The starting design was a 114-residue nanobody modelled against a SWIM-type domain-containing protein from the Terrabacteria group.

Target sequence: MSKTSDALLDDPQNARAYRAMMGLIQKQLTVIVFIPGIAWVVNSTMSGKPHEYMVTKNGTWACTCPDFTKRQKPCKHIAAVKLLTEQSV

Starting design: QVQLVESGGGLVQAEGSLRLSCLVSGDTFGFGLLGWYRQAPGKQREFVARILGEDIITYADSVRGRFTISKDNSKKTLYLQMGSLQPEDTAVYYCRLDLYYSYWGQGTQVTVSS

This is the structural model for those sequences.
Amino acid sequence: MSKTSDALLDDPQNARAYRAMMGLIQKQLTVIVFIPGIAWVVNSTMSGKPHEYMVTKNGTWACTCPDFTKRQKPCKHIAAVKLLTEQSV
Amino acid sequence: QVQLVESGGGLVQAEGSLRLSCLVSGDTFGFGLLGWYRQAPGKQREFVARILGEDIITYADSVRGRFTISKDNSKKTLYLQMGSLQPEDTAVYYCRLDLYYSYWGQGTQVTVSS
């Protein structure tokens, strides 16, 4: 992390997206299609322990992880699925 | 503040080559998914290529095999090497950084004459 990263990552949504990016690069997050276009399984070892979460898009994005369940706003698992699956502008 | 500046556009004959550059200001270069998009006159902006990290690369079908995305971390520059150019590749080419939000450059014009 450089000093100038602090401004972009001060936004919590950007911070979550960044963590998703690093998780994907480091292979600590993996995404498996469960129902095409609708549901994905996200396996995570980012905490040091394996966790399995379900990400869904049925009108709105949702995730079974504690972060999403508590906040009801996009988590890093949703960000990871979006980074891998969305290609539109 | 994120700034992305494209360069390297110009006029080139069909079957020719160009390399586009995108300089990413500050230390934002390493933060996100970097990519190239293009918009032809009267058409919707479309995806061209993207890179995450060093090896997670995706191309649009229309450019696969002709274009190569790359980056130079020391220069904080994203590249698009365009080969076998056709008139249909004529467009304004945009660099984009994706985190949760998307951050766009101003674009560089590429014109391919037949």

Residues are numbered sequentially along each chain, not by an antibody scheme. All structures were computed, and every statement about binding rests on a prediction of interface quality rather than a measurement.

The nanobody lay across the target's N-terminal helices and its C-terminal end. In CDR3, L99 nestled among target L8, N14, A17 and Y18, while Y100, Y101 and Y103 hydrogen-bonded to target N14. In CDR1, D27 bonded to target T4, F31 rested against target S5 and L9, and L33 met target L83. From CDR2, L52 covered target M21, L24 and I25, and R50 bonded to the backbone of target L83, L84 and E86. Framework residues Y37, R45 and W104 gathered around the target's terminal V89.

## Step 1: T58L

The CDR2 mutation T58L lowered computed binding. Threonine had only grazed target Q87, whereas leucine lay along target T85, E86 and Q87. However, the nanobody moved, separating its V2 and T28 from target L8 and its F31 from target L9. These losses may have outweighed the gains, and the starting design was kept.

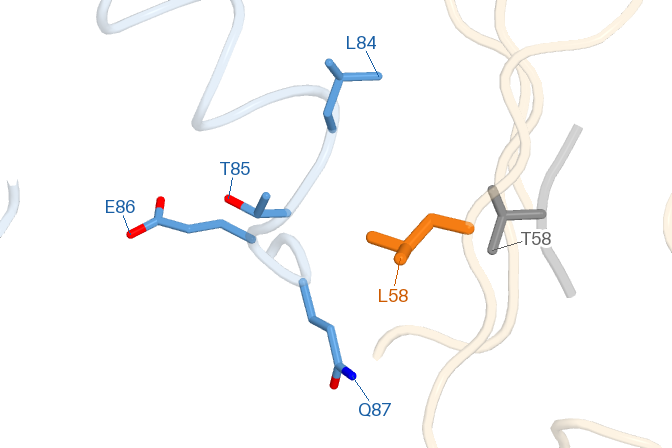
T58L near target L84 to Q87, with the old side chain gray, the new one orange and target residues blue. The close-ups each come from a single predicted structure, whose polar contacts are dashed; a bond that most other predictions lack is treated as absent in the text.

## Step 2: D27Y

With D27Y in CDR1, computed binding held about steady. The backbone hydrogen bond from this position to target T4 gave way to ring contacts with target D6 and L8. Binder T28 formed hydrogen bonds to target D6 but left L8, and binder F31 left target L9. The exchange appeared roughly even and was not adopted.

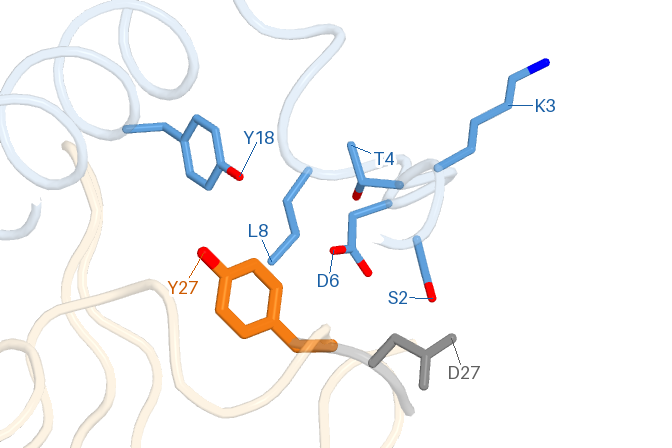
D27Y with nearby target residues, including T4, D6 and L8.

## Step 3: F31Q and R50S

Computed binding fell sharply when F31Q in CDR1 was combined with R50S in CDR2, and the complex could not be modelled reliably. The pair removed both the ring lying against target S5 and L9 and the long side chain that reached the backbone of target L83, L84 and E86. Either loss could have been responsible.

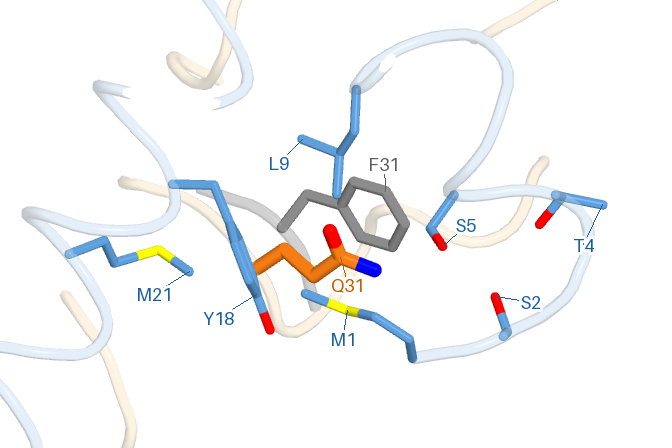
F31Q near target S5, L9, Y18 and M21, with the variant overlaid on the earlier pose.

## Step 4: L33H and Y103Q

Pairing L33H in CDR1 with Y103Q in CDR3 sent computed binding far down, leaving no dependable placement. L33 had made nonpolar contact with target L83, and Y103 had both covered target L8 and bonded to N14. The more polar replacements may have served these sites poorly, but their effects could not be separated.

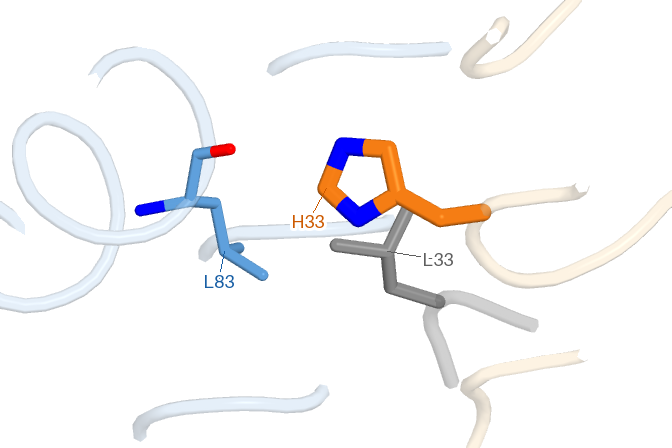
L33H beside target L83.

## Step 5: F31I and L99S

F31I in CDR1 together with L99S in CDR3 produced a large drop in computed binding, and the binding mode became uncertain. Isoleucine kept position 31 hydrophobic, though without the ring that had met target S5 and L9. Serine removed most of the side chain held among target L8, N14, A17 and Y18. This step alone could not apportion the loss.

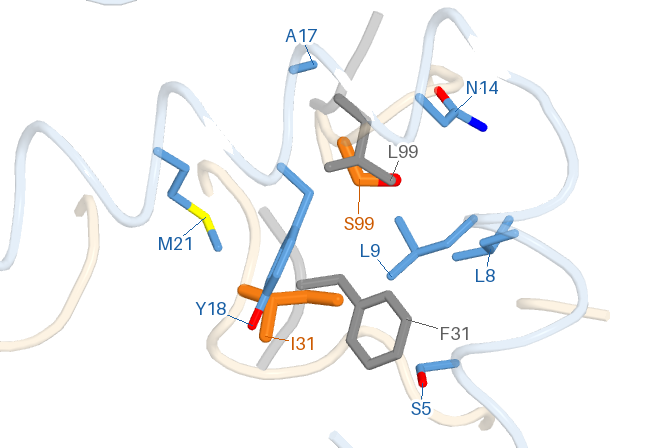
L99S and F31I near target S5, L8, L9, N14, A17 and Y18, with the variant overlaid on the earlier pose.

## Step 6: I56V

Computed binding was essentially unchanged by I56V in CDR2. Isoleucine had merely brushed target L24, I25 and K27, and the shorter valine made no lasting contact. The position seemed to contribute little, and the starting design remained the best design so far.

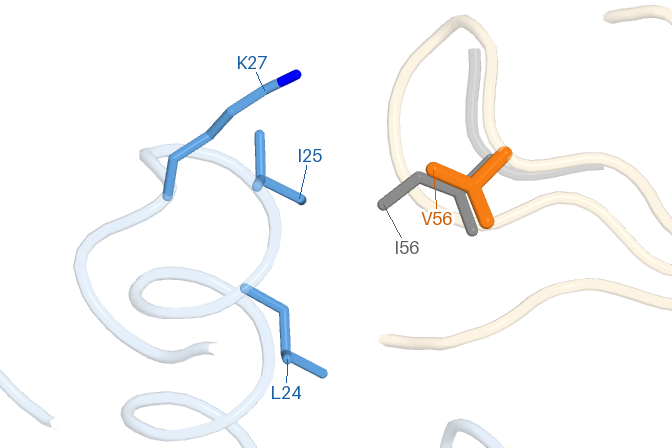
I56V near target L24, I25 and K27.

## Step 7: L99S

On its own, L99S drove computed binding steeply down, with no credible arrangement of the complex. Leucine had filled a largely nonpolar site formed by target L8, N14, A17 and Y18, which a small hydroxyl-bearing side chain would probably leave unfilled. This mutation was enough to account for the drop in step 5.

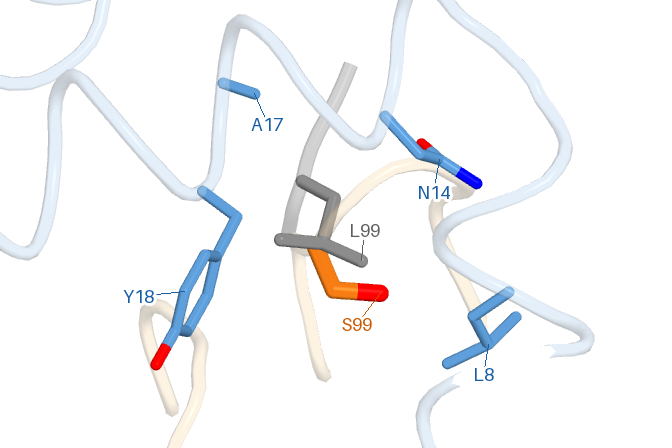
L99S among target L8, N14, A17 and Y18, with the variant overlaid on the earlier pose.

## Step 8: F31N and L99T

The combination of F31N and L99T reduced computed binding. The nanobody settled differently: N31 met target M22 instead of S5 and L9, and T99 only skimmed target Y18 and M21. Binder V2 and T28 lost target L8, and binder L33 lost target L83. The result fitted a need for nonpolar bulk at these positions, although neither mutation was isolated.

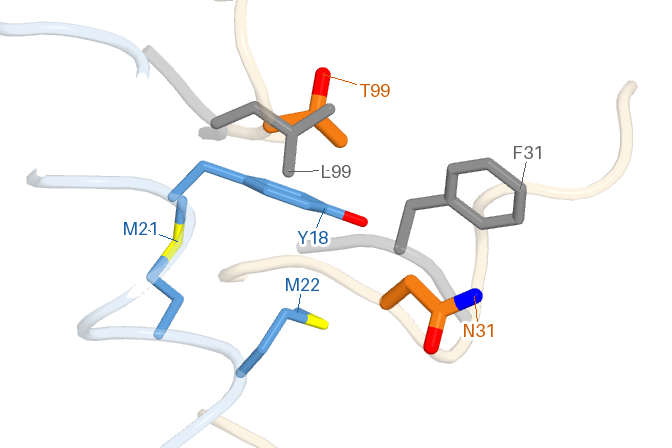
L99T and F31N near target Y18, M21 and M22, with the old binder overlaid on the new pose.

## Step 9: F31I

F31I alone raised computed binding substantially. Isoleucine kept the contact with target S5 and reached Y18 in place of L9. Nearby, binder Q1 gained a backbone hydrogen bond to target T4, binder D27 bonded to the backbone of target S5, and binder T28 settled against target T4. A compact hydrophobic side chain may have let CDR1 sit closer to the first helix. This variant became the best design so far.

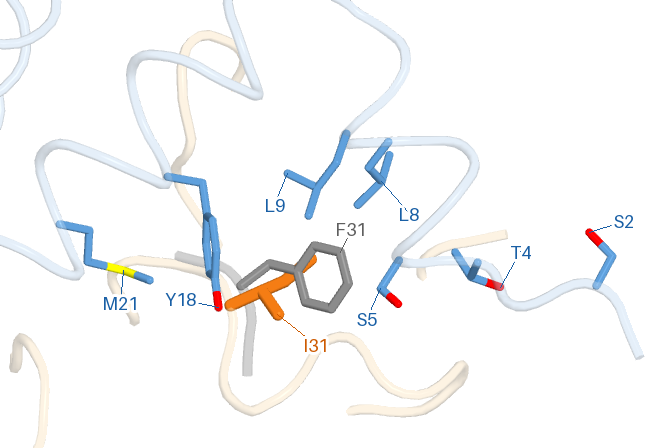
F31I with surrounding target residues, including T4, S5, L9 and Y18.

## Step 10: G32V

Computed binding went down when G32V was added in CDR1. Valine made fuller contact with target M21 than glycine had, but the newly gained links from binder Q1, D27 and T28 to target T4 and S5 disappeared. A branched side chain probably altered the loop's shape, and the mutation was dropped.

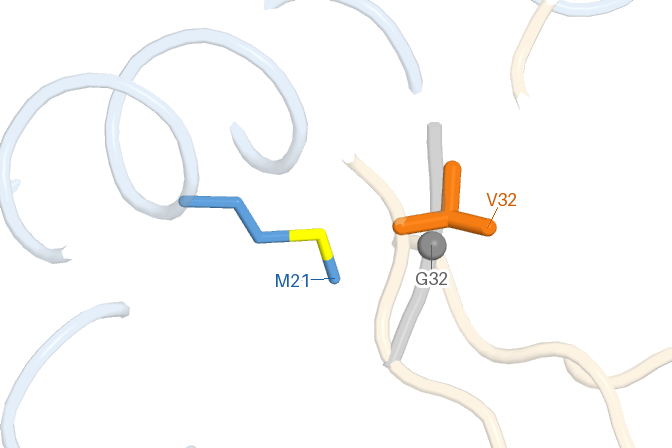
G32V beside target M21.

## Step 11: I31N

I31N cut computed binding severely, and no trustworthy complex emerged. Asparagine is close to isoleucine in size, but its amide is costly to bury without hydrogen-bond partners. The site against target S5 and Y18 therefore seemed to call for hydrophobic character as well as fit.

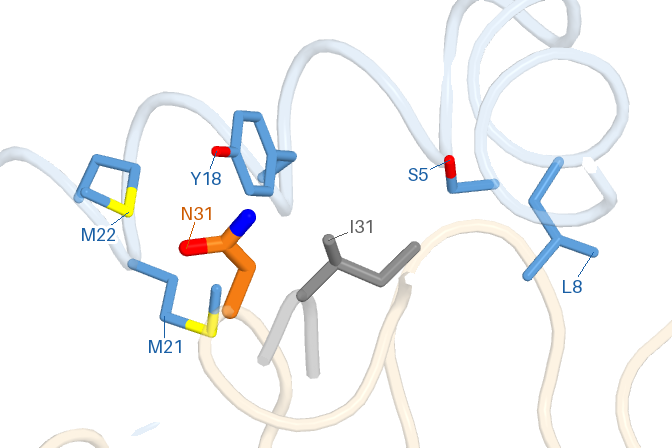
I31N near target S5, L8 and Y18, with the variant overlaid on the earlier pose.

## Step 12: Y100Q

A large fall in computed binding followed Y100Q in CDR3, and the nanobody's position was left unresolved. Tyrosine had lain against target Q13 and N14 while its backbone bonded to N14. Glutamine could in principle make the same backbone bond, which suggested that the ring itself supplied needed surface or steadied the loop.

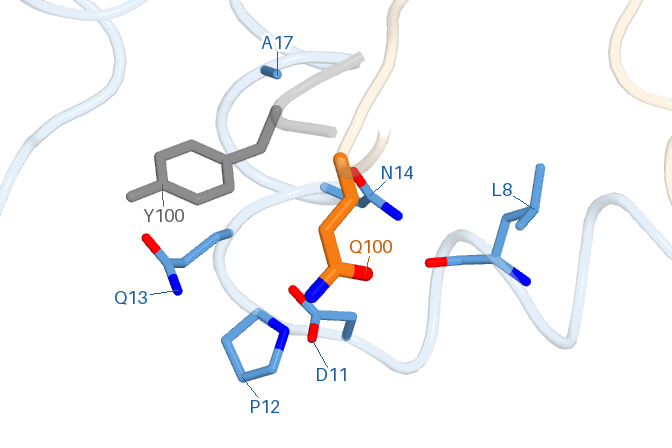
Y100Q near target D11 to N14, with the variant overlaid on the earlier pose.

## Step 13: L99D

With L99D, computed binding dropped heavily and the complex had no well-defined geometry. Aspartate would bring a negative charge among target L8, N14, A17 and Y18, none of which could neutralise it. As with serine, the loss of leucine's nonpolar surface was a likely cause.

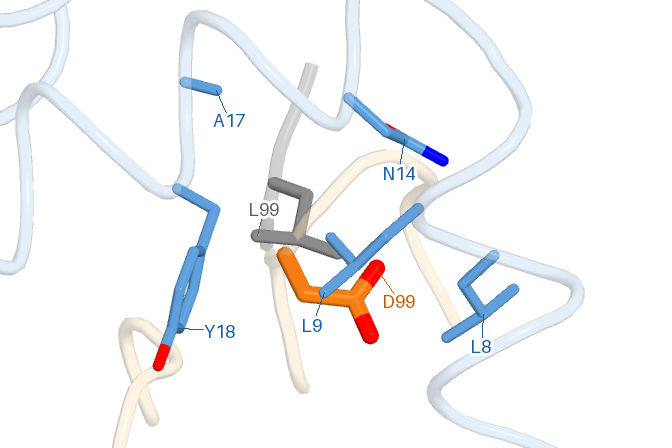
L99D among target L8, L9, N14, A17 and Y18, with the variant overlaid on the earlier pose.

## Step 14: T28D and I31N

Two CDR1 mutations, T28D and I31N, took computed binding far down. In a displaced pose, D28 lost threonine's contact with target T4, and N31 met target M22 instead of S5 and Y18. A new salt bridge from binder D55 to target K27 did not compensate. Because I31N alone had been very damaging, the effect of T28D remained unclear.

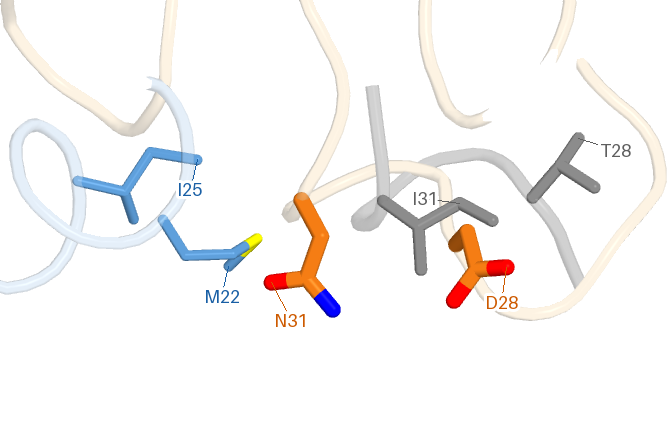
I31N and T28D with target M22 and I25, the old binder overlaid on the new pose.

## Step 15: G30Y

G30Y in CDR1 weakened computed binding. Glycine had been in marginal contact with target M21, and tyrosine found no steady partner. Hydrogen bonds from binder Q1 to target T4 and from binder D27 to target S5 were lost. As at position 32, glycine may have allowed the loop shape that supported them.

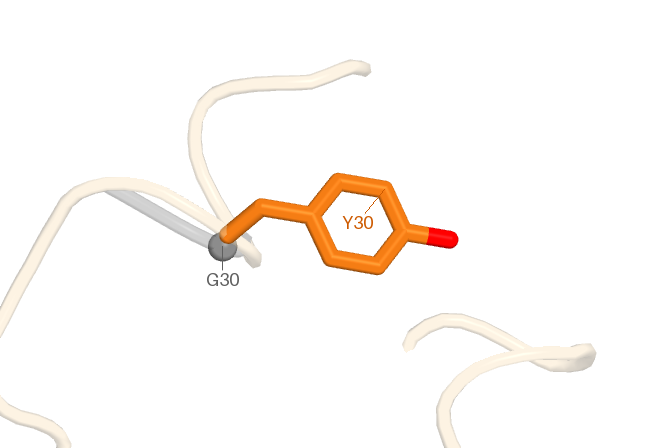
G30Y, with no target residue close enough to be drawn.

## Step 16: L33K

Computed binding went up with L33K in CDR1. Lysine retained leucine's contact with target L83 and added a hydrogen bond to its backbone, although binder R50 lost its bond to target E86. Lysine's aliphatic stem and terminal amine probably suited this helix end, where backbone carbonyls tend to be exposed. The mutation joined F31I in the best design so far.

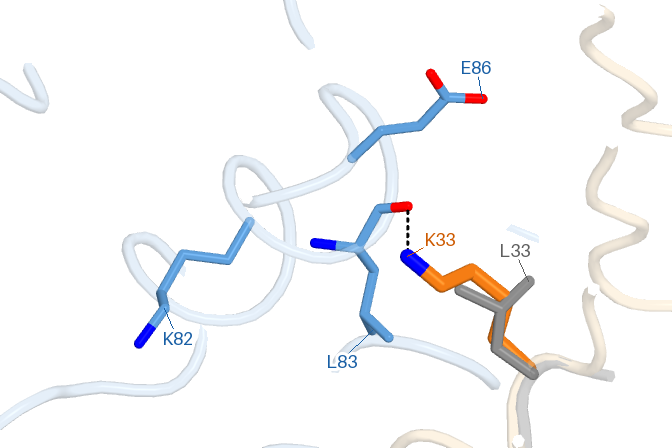
L33K near target K82, L83 and E86.

## Step 17: G53E and T58L

Together, the CDR2 mutations G53E and T58L increased computed binding. Glutamate lay against target I25, which glycine had only grazed, and leucine reached target Q87, where threonine now had no stable contact. Binder D55 formed a salt bridge with target K27, while binder L52 released target M21, I25 and L83. T58L had been unfavorable in the starting design, but the background had since changed, so neither mutation could be credited alone. Both were carried forward.

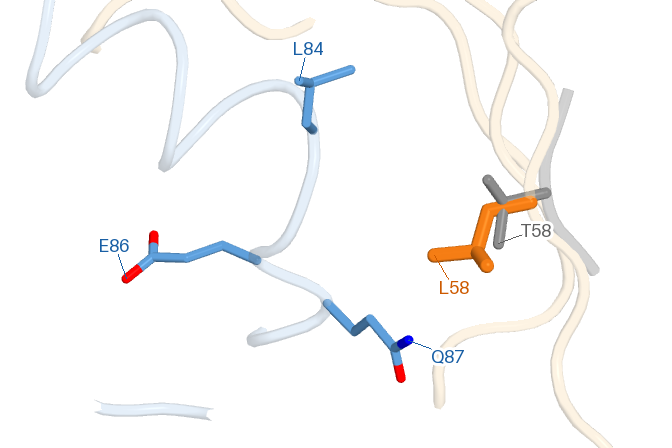
T58L near target L84, E86 and Q87.

## Step 18: R96Y

R96Y in CDR3 brought computed binding down by a wide margin. Arginine had hydrogen-bonded to the backbone of target S88, whereas tyrosine made no persistent contact, and binder R45 also lost target V89. A long, positively charged donor may have been needed to secure the target's tail.

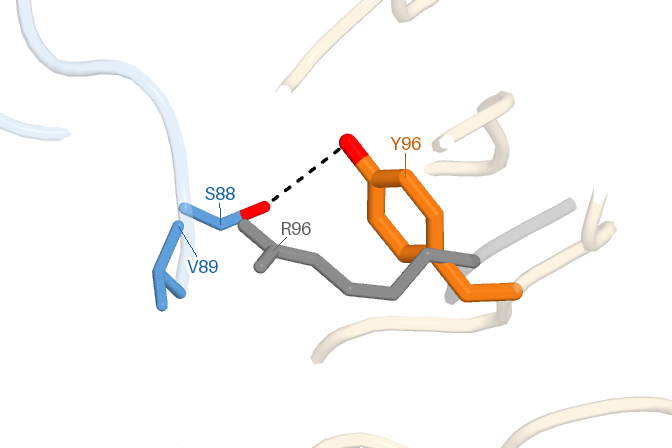
R96Y near target S88 and V89.

## Step 19: R50Y

R50Y in CDR2 left computed binding about level. Like arginine, tyrosine rested against target L84 and bonded to its backbone. It also reached target Q87, though binder L58 lost that contact. Either long hydrogen-bond donor appeared adequate, and arginine was retained.

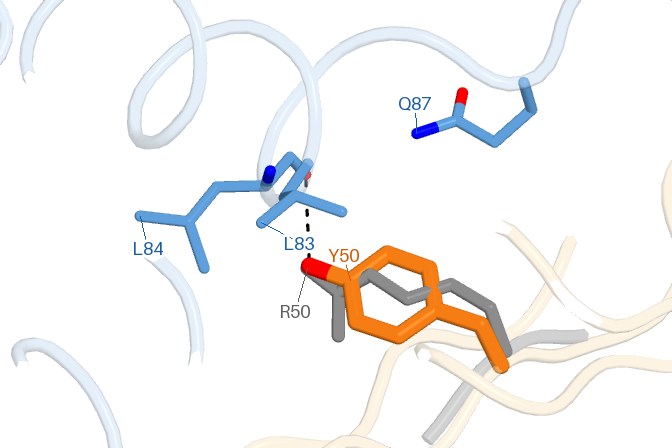
R50Y near target L83, L84 and Q87.

## The final design and what the predictions favor

The best design overall came from step 17 and carried F31I, L33K, G53E and T58L. Its computed binding was far above that of the starting design, and its interface was predicted with confidence.

Final design: QVQLVESGGGLVQAEGSLRLSCLVSGDTFGIGKLGWYRQAPGKQREFVARILEEDIILYADSVRGRFTISKDNSKKTLYLQMGSLQPEDTAVYYCRLDLYYSYWGQGTQVTVSS

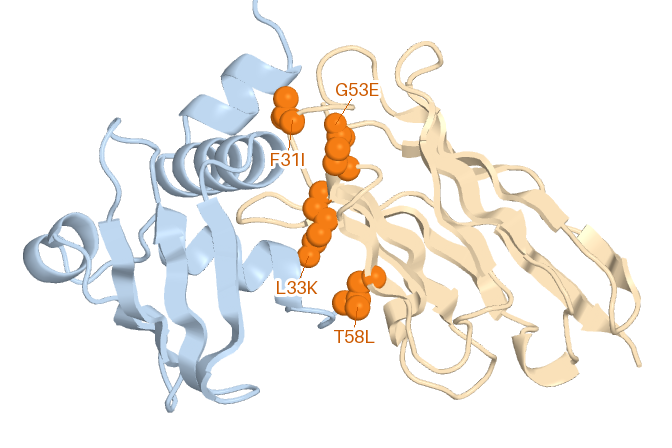
The final complex, with the target pale blue, the binder pale orange and side chains that differ from the start shown as orange spheres.

At the target's N-terminal helices, the predictions favored hydrophobic side chains: leucine at binder position 99 among target L8, N14, A17 and Y18, and isoleucine at 31 against target S5, L8 and Y18. Tyrosine at 100 was preferred over glutamine beside target Q13 and N14. Glycines at 30 and 32 appeared to preserve the neighbouring hydrogen bonds to target T4 and S5.

At the C-terminal end, the predictions favored long side chains that could donate hydrogen bonds to the target backbone: lysine at binder position 33 for target L83, arginine or tyrosine at 50 for target L84, and arginine at 96 for target S88. Binder E53 and L58, beside target I25 and Q87, were supported only as a pair. The changes to avoid were polar or charged residues at binder positions 31 and 99, added bulk at 30 and 32, and loss of the ring at 100 or the arginine at 96.